# An antibody Fv against an Agrococcus DivIVA domain-containing protein

An aspartate, set in a helical stretch between loops, is the most distinctive residue of this site on a DivIVA domain-containing protein from Agrococcus. All structures and effects on binding described here are computed predictions, not laboratory measurements.

Target: MLTADDVISARFATTRFGPGYDMDAVDDFLDRVARTLRAYAEHDGDGIELLAADIPAQRFSVTTFREGYAQLEVDDFLDRAETALRALEAAALRGPAGA

Starting design: VH: QVQLVQSGAEVKKPGASVKVSCKAFGYTLNSGLMHWVRQAPGQGLEWVGWIFISGDFTNYAQKFQGRVTMTRDTSISTAYMELSRLRSDDTAVYYCARTDLLDPNRIIWGQGTMVTVSS VL: DIQMTQSPSSVSASVGDRVTIACRASESIDDQLNWYQQRPGKAPQLLIYAASNLVSGVPSRFSGSGSGTDFTLTINSLQPEDFATYYCQQWDGFRLTFGGGTKLEIK

Structure prediction before any mutation:
Amino acid sequence: MLTADDVISARFATTRFGPGYDMDAVDDFLDRVARTLRAYAEHDGDGIELLAADIPAQRFSVTTFREGYAQLEVDDFLDRAETALRALEAAALRGPAGA
Amino acid sequence: QVQLVQSGAEVKKPGASVKVSCKAFGYTLNSGLMHWVRQAPGQGLEWVGWIFISGDFTNYAQKFQGRVTMTRDTSISTAYMELSRLRSDDTAVYYCARTDLLDPNRIIWGQGTMVTVSS
Amino acid sequence: DIQMTQSPSSVSASVGDRVTIACRASESIDDQLNWYQQRPGKAPQLLIYAASNLVSGVPSRFSGSGSGTDFTLTINSLQPEDFATYYCQQWDGFRLTFGGGTKLEIK
């Protein structure tokens, strides 16, 4: 399962020619993903900032005149993050005892 | 000390809407689930739904689908439940209850808001 | 939707008595059942989660048992503060369902 450390360590190819995702926007969103995964791992419900459904709803600005992250690499990574969050949610939302 | 304080009692006519507020004191309302539960006079507890405070997601009991809207304003630590097209059998005490997603021992209940629907 | 059936709907008992309250789910819910106490004019309070786990601060005279479809709350040696209404509640991570309640009255 994807962990907070996996998100922190993630690296994406950059686009020198052609469209990519705005790097600051991706980095900011992945920071929220990492904090959420850490909150689950530390049993800190107050630290949960995202649901799995927030991931496909996220939109990033596309760069055309500056360097950006390779879109397919970001999309593939976010699919892994969505899968991890969905699994954690299913376990936690079963009841008040969610453990 | 953490508290949930709800808005005052309401008296409404059939067909009207009511919006109940639930304000958190002693911490910032920025995460977890806010549930709404009602209790008609002399009756049991009935779950209305929840809102995920950090996001836009809600989950309503089927009975209330299309009549209930749950929102929150995290800047003032307040959650809201609005129930429309009121009828006499909506007369109840409405409770908010905040749960931590991971710790069932962290349930905080509001004091309840009486909503009376009378013709 | 899962239905929760509580029995009895009311019971009269004396201080010091042992009381059992039953809750039945319409389909298996494993151990995902909670028990609440509600005193008159007050919000409900969680007593037991996951069928048998006491919430911190709940007196040991309360116990819960069961799994699957049949669950029991037991109160040993009733105290005056235990006269209240008790609800079972199921949460499947998606919806909450409450039982109809059991009113425990002083005899």

Binder residues are labelled heavy or light, and numbering is sequential along each chain. Each variant is compared with the working design, the best so far, and only improvements are carried forward.

## The light chain, CDR-H1 and CDR-H2

Problem: Does light D92L, in CDR-L3, undermine the working design's predicted binding?

Solution: No, it keeps pace. The model cannot place the binder reliably with either aspartate or leucine, so there are no contacts to compare.

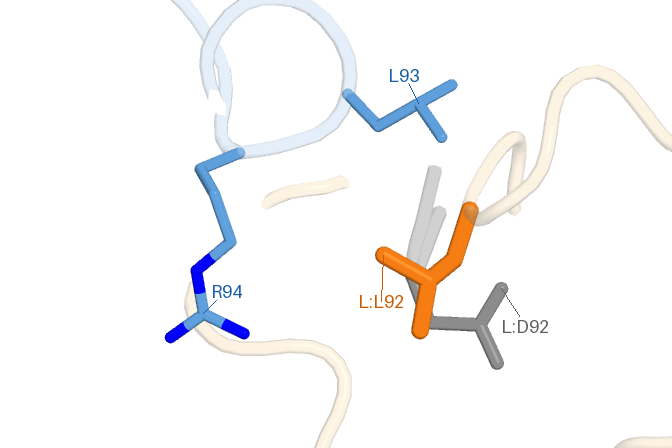
Light D92L near target Leu93 and Arg94, with the old side chain gray, the new one orange and the target's residues blue. These views use one predicted model apiece and draw its polar contacts as dashes; the text counts only contacts that most of the models share.

Problem: If CDR-H1 carries heavy S31K, does binding get stronger?

Solution: No, it is predicted to weaken. A small hydroxyl gives way to a long, positive side chain, but neither version docks convincingly, leaving the cause open.

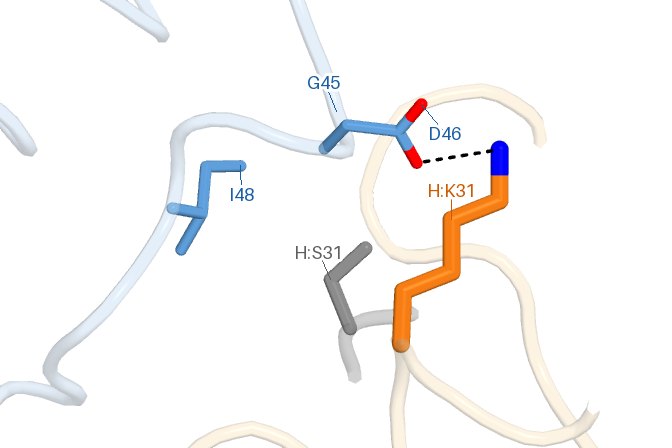
Heavy S31K beside target Gly45, Asp46 and Ile48.

Problem: Do heavy F52E in CDR-H2 and light N34T in CDR-L1 leave predicted binding better or worse?

Solution: Worse. An aromatic ring becomes an acid and an amide becomes an alcohol, with no dependable structure to show which matters.

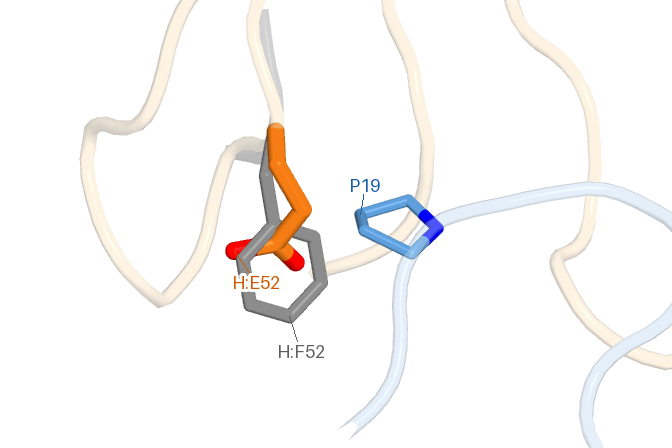
Heavy F52E near target Pro19, with the old binder overlaid on the new pose.

Problem: Does light Q89M, in CDR-L3, undermine the working design?

Solution: No, predicted binding holds level. Trading an amide for a thioether leaves the binder's placement unresolved.

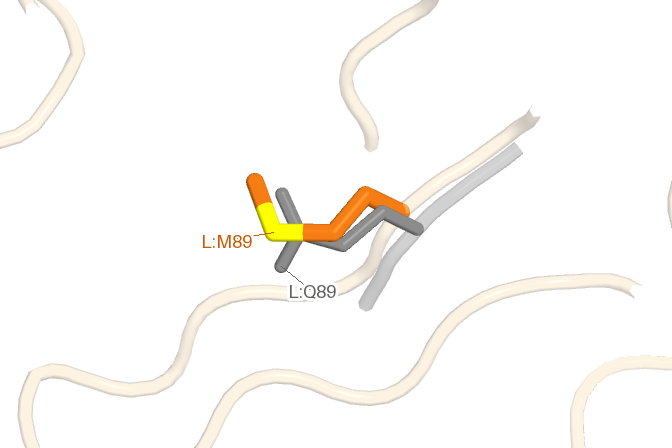
Light Q89M, with the old binder overlaid on the new pose and no target residue nearby.

Problem: If CDR-H2 carries heavy F57R, does binding get stronger?

Solution: Yes, it is predicted to get far stronger, and this becomes the working design. The binder now has a well-defined pose, with arginine forming a salt bridge to target Asp54 and a hydrogen bond to the target Glu49 backbone. Phenylalanine's ring can supply neither, and these gains apparently outweigh repulsion from nearby target Arg32.

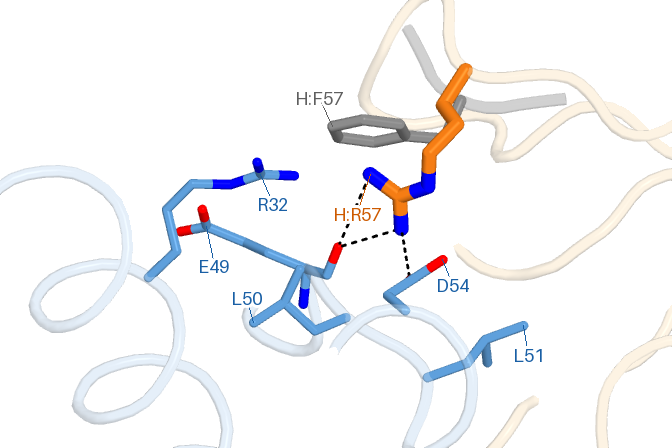
Heavy F57R near target Arg32, Glu49 and Asp54, with the old binder overlaid on the new pose.

## CDR-H3 and its neighbouring loops

Problem: Does heavy L101P, in CDR-H3, leave predicted binding better or worse?

Solution: Far worse. Leucine rests against target Ile48 and Leu51, whereas the proline variant has no clear placement. Proline probably sacrifices that hydrophobic contact and may also distort the loop.

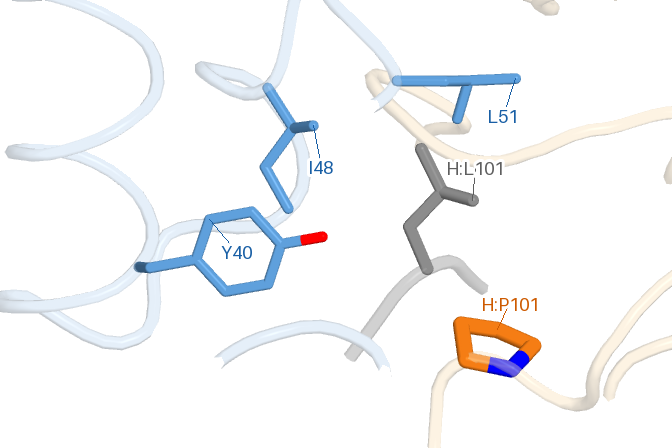
Heavy L101P overlaid on the earlier pose, near target Tyr40, Ile48 and Leu51.

Problem: Do heavy I107E in CDR-H3 and light R95T in CDR-L3 undermine what the working design does well?

Solution: No, they build on it with a large predicted gain, and both are kept. Neither position touches the target consistently, before or after, but the pose shifts. Heavy Arg57 leaves target Arg32, settles against target Ala53 and Asp54, and hydrogen-bonds to that alanine's backbone. Meanwhile, heavy Leu101 loses target Leu51, and heavy Pro104 loses target Ala92. The benefit seems indirect, perhaps through eased repulsion, and cannot be assigned to either mutation alone.

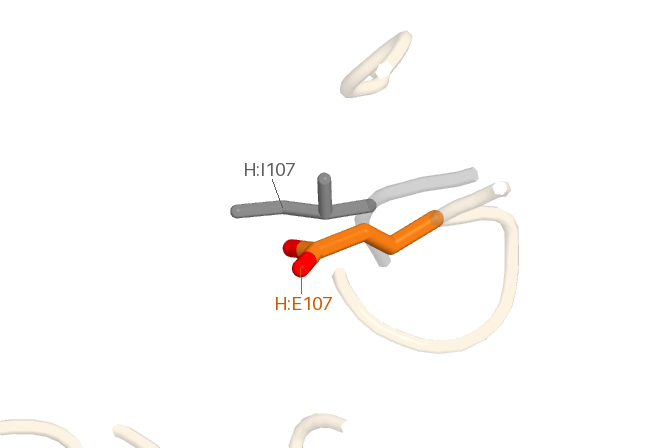
Heavy I107E, with the old binder overlaid on the new pose and no target residue nearby.

Problem: If the binder carries heavy F52M, does binding get stronger?

Solution: No, it is predicted to weaken sharply. Phenylalanine lies against target Glu49, Leu50 and Leu51, and with methionine the pose becomes uncertain. A flexible hydrophobic chain seems a poor substitute for the flat ring.

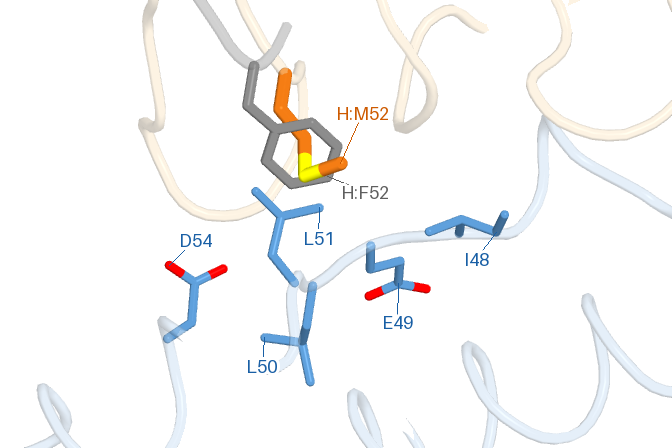
Heavy F52M beside target Glu49, Leu50 and Leu51.

Problem: Does heavy L102D, in CDR-H3, leave predicted binding better or worse?

Solution: Far worse. Leucine nestles among target Tyr40, His43, Asp44, Gly45 and Ile48, while aspartate yields no reliable pose. Burying a negative charge beside target Asp44 is probably costly.

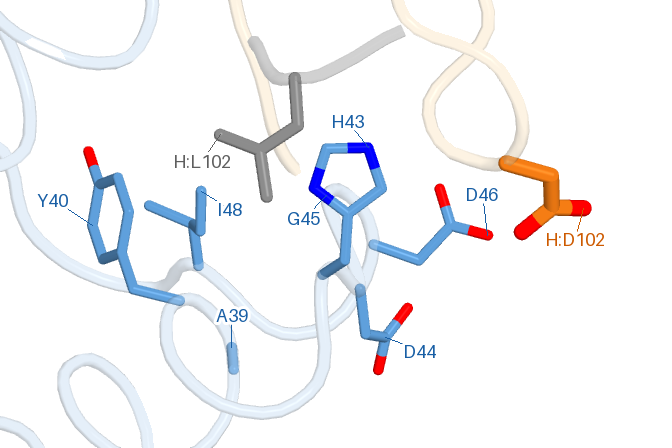
Heavy L102D overlaid on the earlier pose, near target Tyr40, Asp44 and Ile48.

Problem: Does heavy F52Y undermine the working design's predicted binding?

Solution: Yes, severely. Tyrosine adds only a hydroxyl, yet the model no longer settles on a pose. The surface along target Glu49 to Leu51 may offer that group neither room nor a partner.

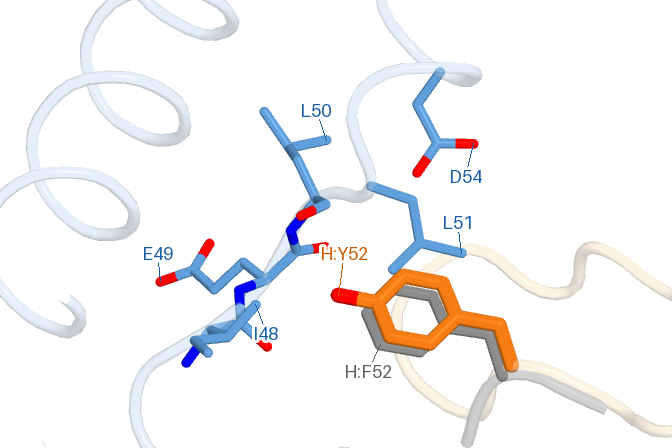
Heavy F52Y overlaid on the earlier pose, near target Glu49, Leu50 and Leu51.

Problem: If the binder carries heavy F52P, does binding get stronger?

Solution: No, predicted binding is far weaker, and docking is uncertain. Proline removes the ring that covers target Glu49 to Leu51 and constrains the backbone. Together, the substitutions here suggest a specific fit for phenylalanine.

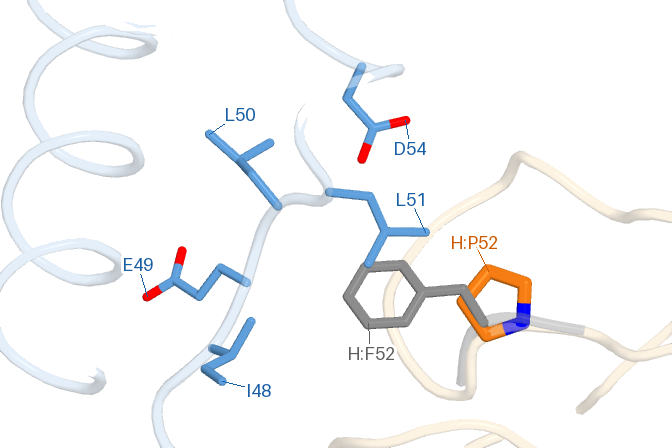
Heavy F52P overlaid on the earlier pose, near target Glu49, Leu50 and Leu51.

## Around target Asp46 and Ile48

Problem: Do heavy S31Y and heavy L101G leave predicted binding better or worse?

Solution: Far worse. In the working design, serine hydrogen-bonds to target Asp46 and leucine touches target Ile48; the variant cannot be placed reliably. Crowding by tyrosine, lost packing with glycine, or both could be responsible.

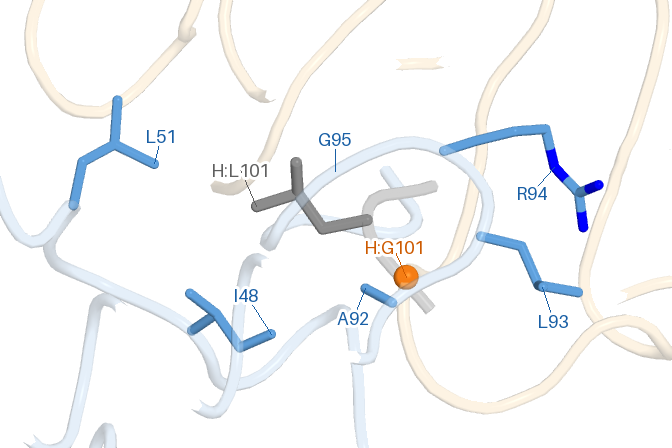
Heavy L101G near target Ile48, Leu51 and Leu93.

Problem: Do heavy S31R and heavy L102D undermine the working design?

Solution: Yes, predicted binding falls steeply, and no clear pose remains. Arginine could in principle pair with target Asp46, but it fails to rescue heavy L102D, which is very damaging alone. Its own effect stays unknown.

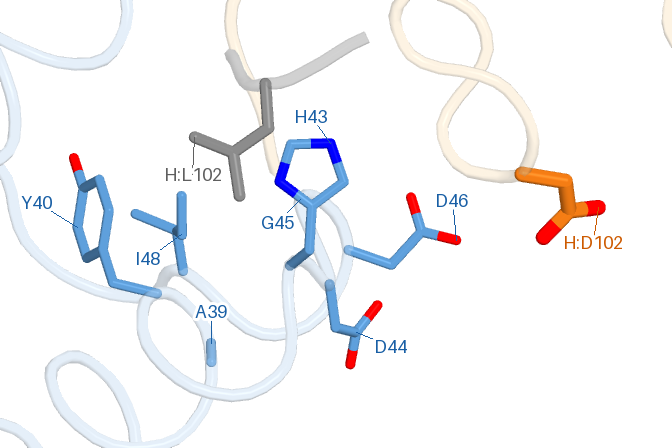
Heavy L102D overlaid on the earlier pose, near target Tyr40, Asp44 and Asp46.

Problem: If the binder carries heavy S31H, does binding get stronger?

Solution: No, it is expected to weaken. Histidine still touches target Asp46, but its hydrogen bond goes to the backbone. Serine's compact hydroxyl probably suits this aspartate better.

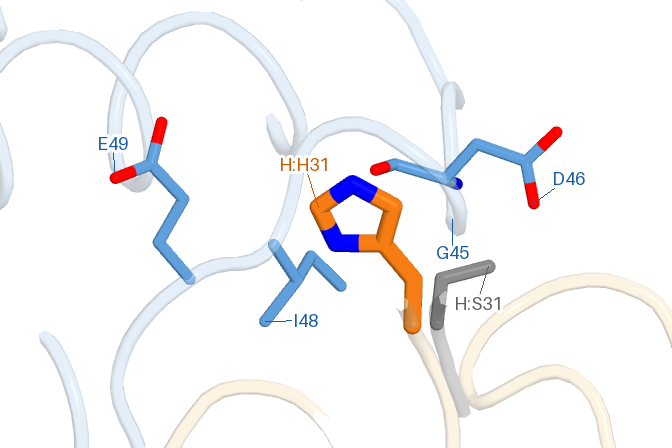
Heavy S31H beside target Gly45, Asp46 and Ile48.

Problem: Does heavy S54K, in CDR-H2, leave predicted binding better or worse?

Solution: Better, and lysine joins the working design. It keeps the contact with target Glu49, while the hydrogen bond moves from the backbone of target Ile48 to that of Asp46. Its reach and positive charge plausibly suit this acidic stretch. Elsewhere, light Asp31 gains a salt bridge to target Arg94, heavy Pro104 meets target Gly95 and Pro96, and light Asn53 loses target Pro96.

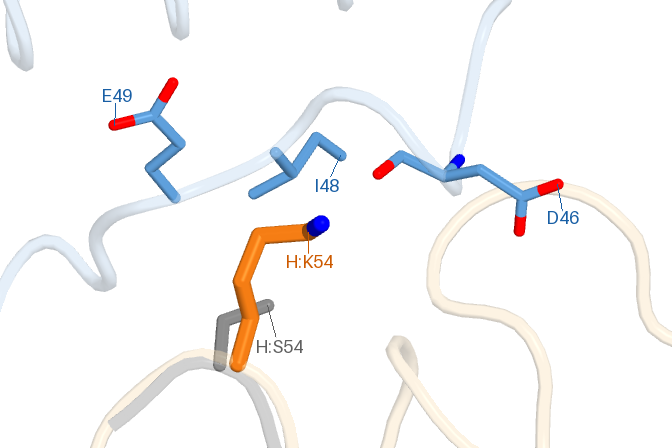
Heavy S54K beside target Asp46, Ile48 and Glu49.

## The target's C-terminal end and the Tyr40 patch

Problem: Do light Y49W in the framework and light G93L in CDR-L3 undermine the working design?

Solution: No, predicted binding keeps pace, so neither is adopted. Tryptophan retains tyrosine's contacts with target Gly95 and Pro96 but loses Arg94. Leucine reaches target Glu89, whereas glycine only grazes target Leu93, which light Trp91 now contacts. The salt bridge to target Arg94 passes from light Asp31 to light Asp30, and heavy Pro104 loses its packing. Gains and losses appear to cancel.

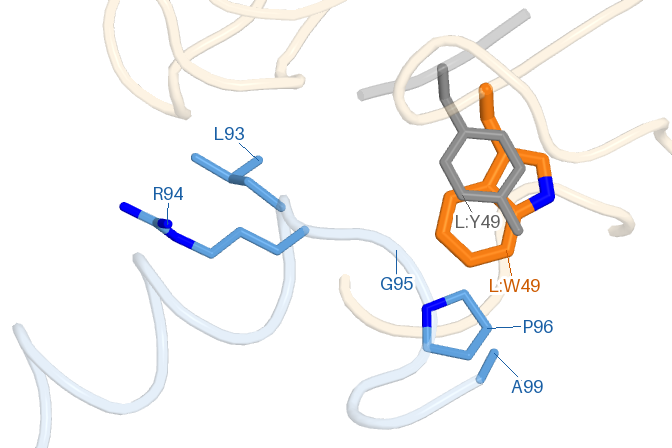
Light Y49W beside target Arg94, Gly95 and Pro96.

Problem: If the binder carries heavy L102F, does binding get stronger?

Solution: No, it is predicted to weaken greatly. Phenylalanine touches the same target residues as leucine, but the binder shifts. Heavy Pro104 leaves target Gly95 and Pro96, and light Gln32 leaves target Leu93. New hydrogen bonds, from heavy Leu101 and light Gln32 to the backbones of target Leu93 and Ala90 respectively, do not compensate. The ring may be too bulky for the original fit.

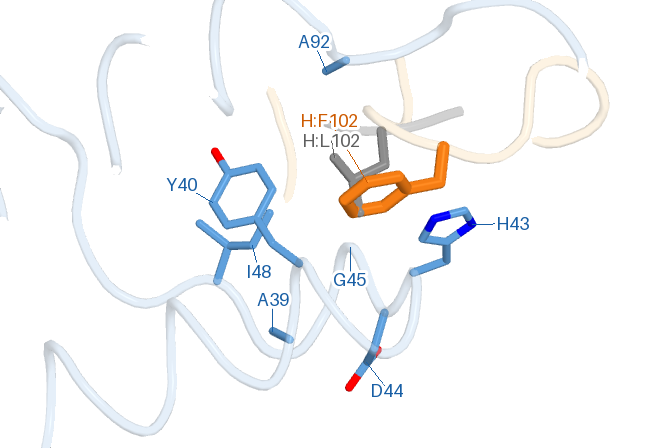
Heavy L102F among target Tyr40, His43, Asp44 and Ile48.

Problem: Does heavy L102R leave predicted binding better or worse?

Solution: Far worse. Arginine hydrogen-bonds to target His43 and the target Tyr40 backbone, but gives up leucine's packing against target Asp44, Gly45 and Ile48. The pose shifts, again costing heavy Pro104 and light Gln32 their contacts. A snug nonpolar fit seems to matter more here than added hydrogen bonds.

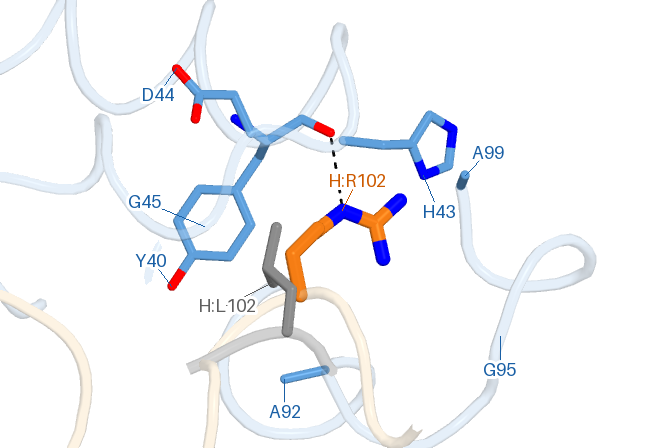
Heavy L102R beside target Tyr40, His43 and Asp44.

## The whole interface

The best design carries heavy S54K, F57R and I107E with light R95T, and is predicted to bind far better than the start.

Final design: VH: QVQLVQSGAEVKKPGASVKVSCKAFGYTLNSGLMHWVRQAPGQGLEWVGWIFIKGDRTNYAQKFQGRVTMTRDTSISTAYMELSRLRSDDTAVYYCARTDLLDPNREIWGQGTMVTVSS VL: DIQMTQSPSSVSASVGDRVTIACRASESIDDQLNWYQQRPGKAPQLLIYAASNLVSGVPSRFSGSGSGTDFTLTINSLQPEDFATYYCQQWDGFTLTFGGGTKLEIK

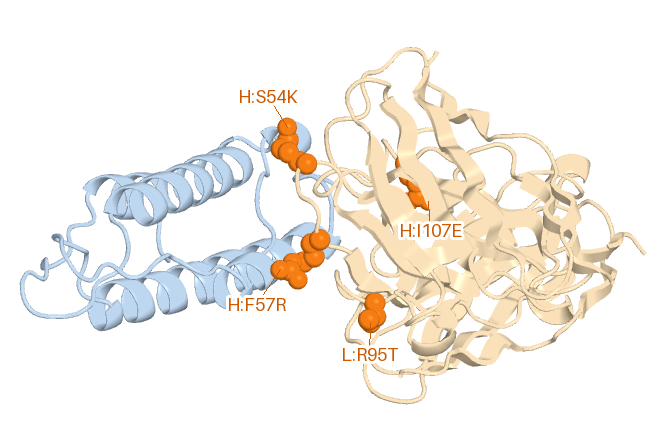
The final complex, with the target pale blue, the binder pale orange and side chains that differ from the start as orange spheres.

The predictions favor positive side chains along the target's acidic stretch: arginine at heavy 57 for target Asp54, and lysine at heavy 54 near target Asp46 and Glu49. Target Asp46 also forms salt bridges with heavy Arg98 and Arg106, which no variant tests, and appears to prefer a small hydroxyl at heavy 31.

For packing, they favor phenylalanine at heavy 52 against target Glu49 to Leu51, leucine at heavy 101 against target Ile48, and leucine at heavy 102 beside target Tyr40. Light Asp31 and Tyr49 meet the region around target Arg94, which seems more tolerant of rearrangement. Heavy Glu107 and light Thr95 are favored as a pair, despite making no lasting contact.

The changes to avoid, by these predictions, are bulkier residues at heavy 31, proline at heavy 101, charge or an aromatic ring at heavy 102, and even close substitutes for phenylalanine at heavy 52.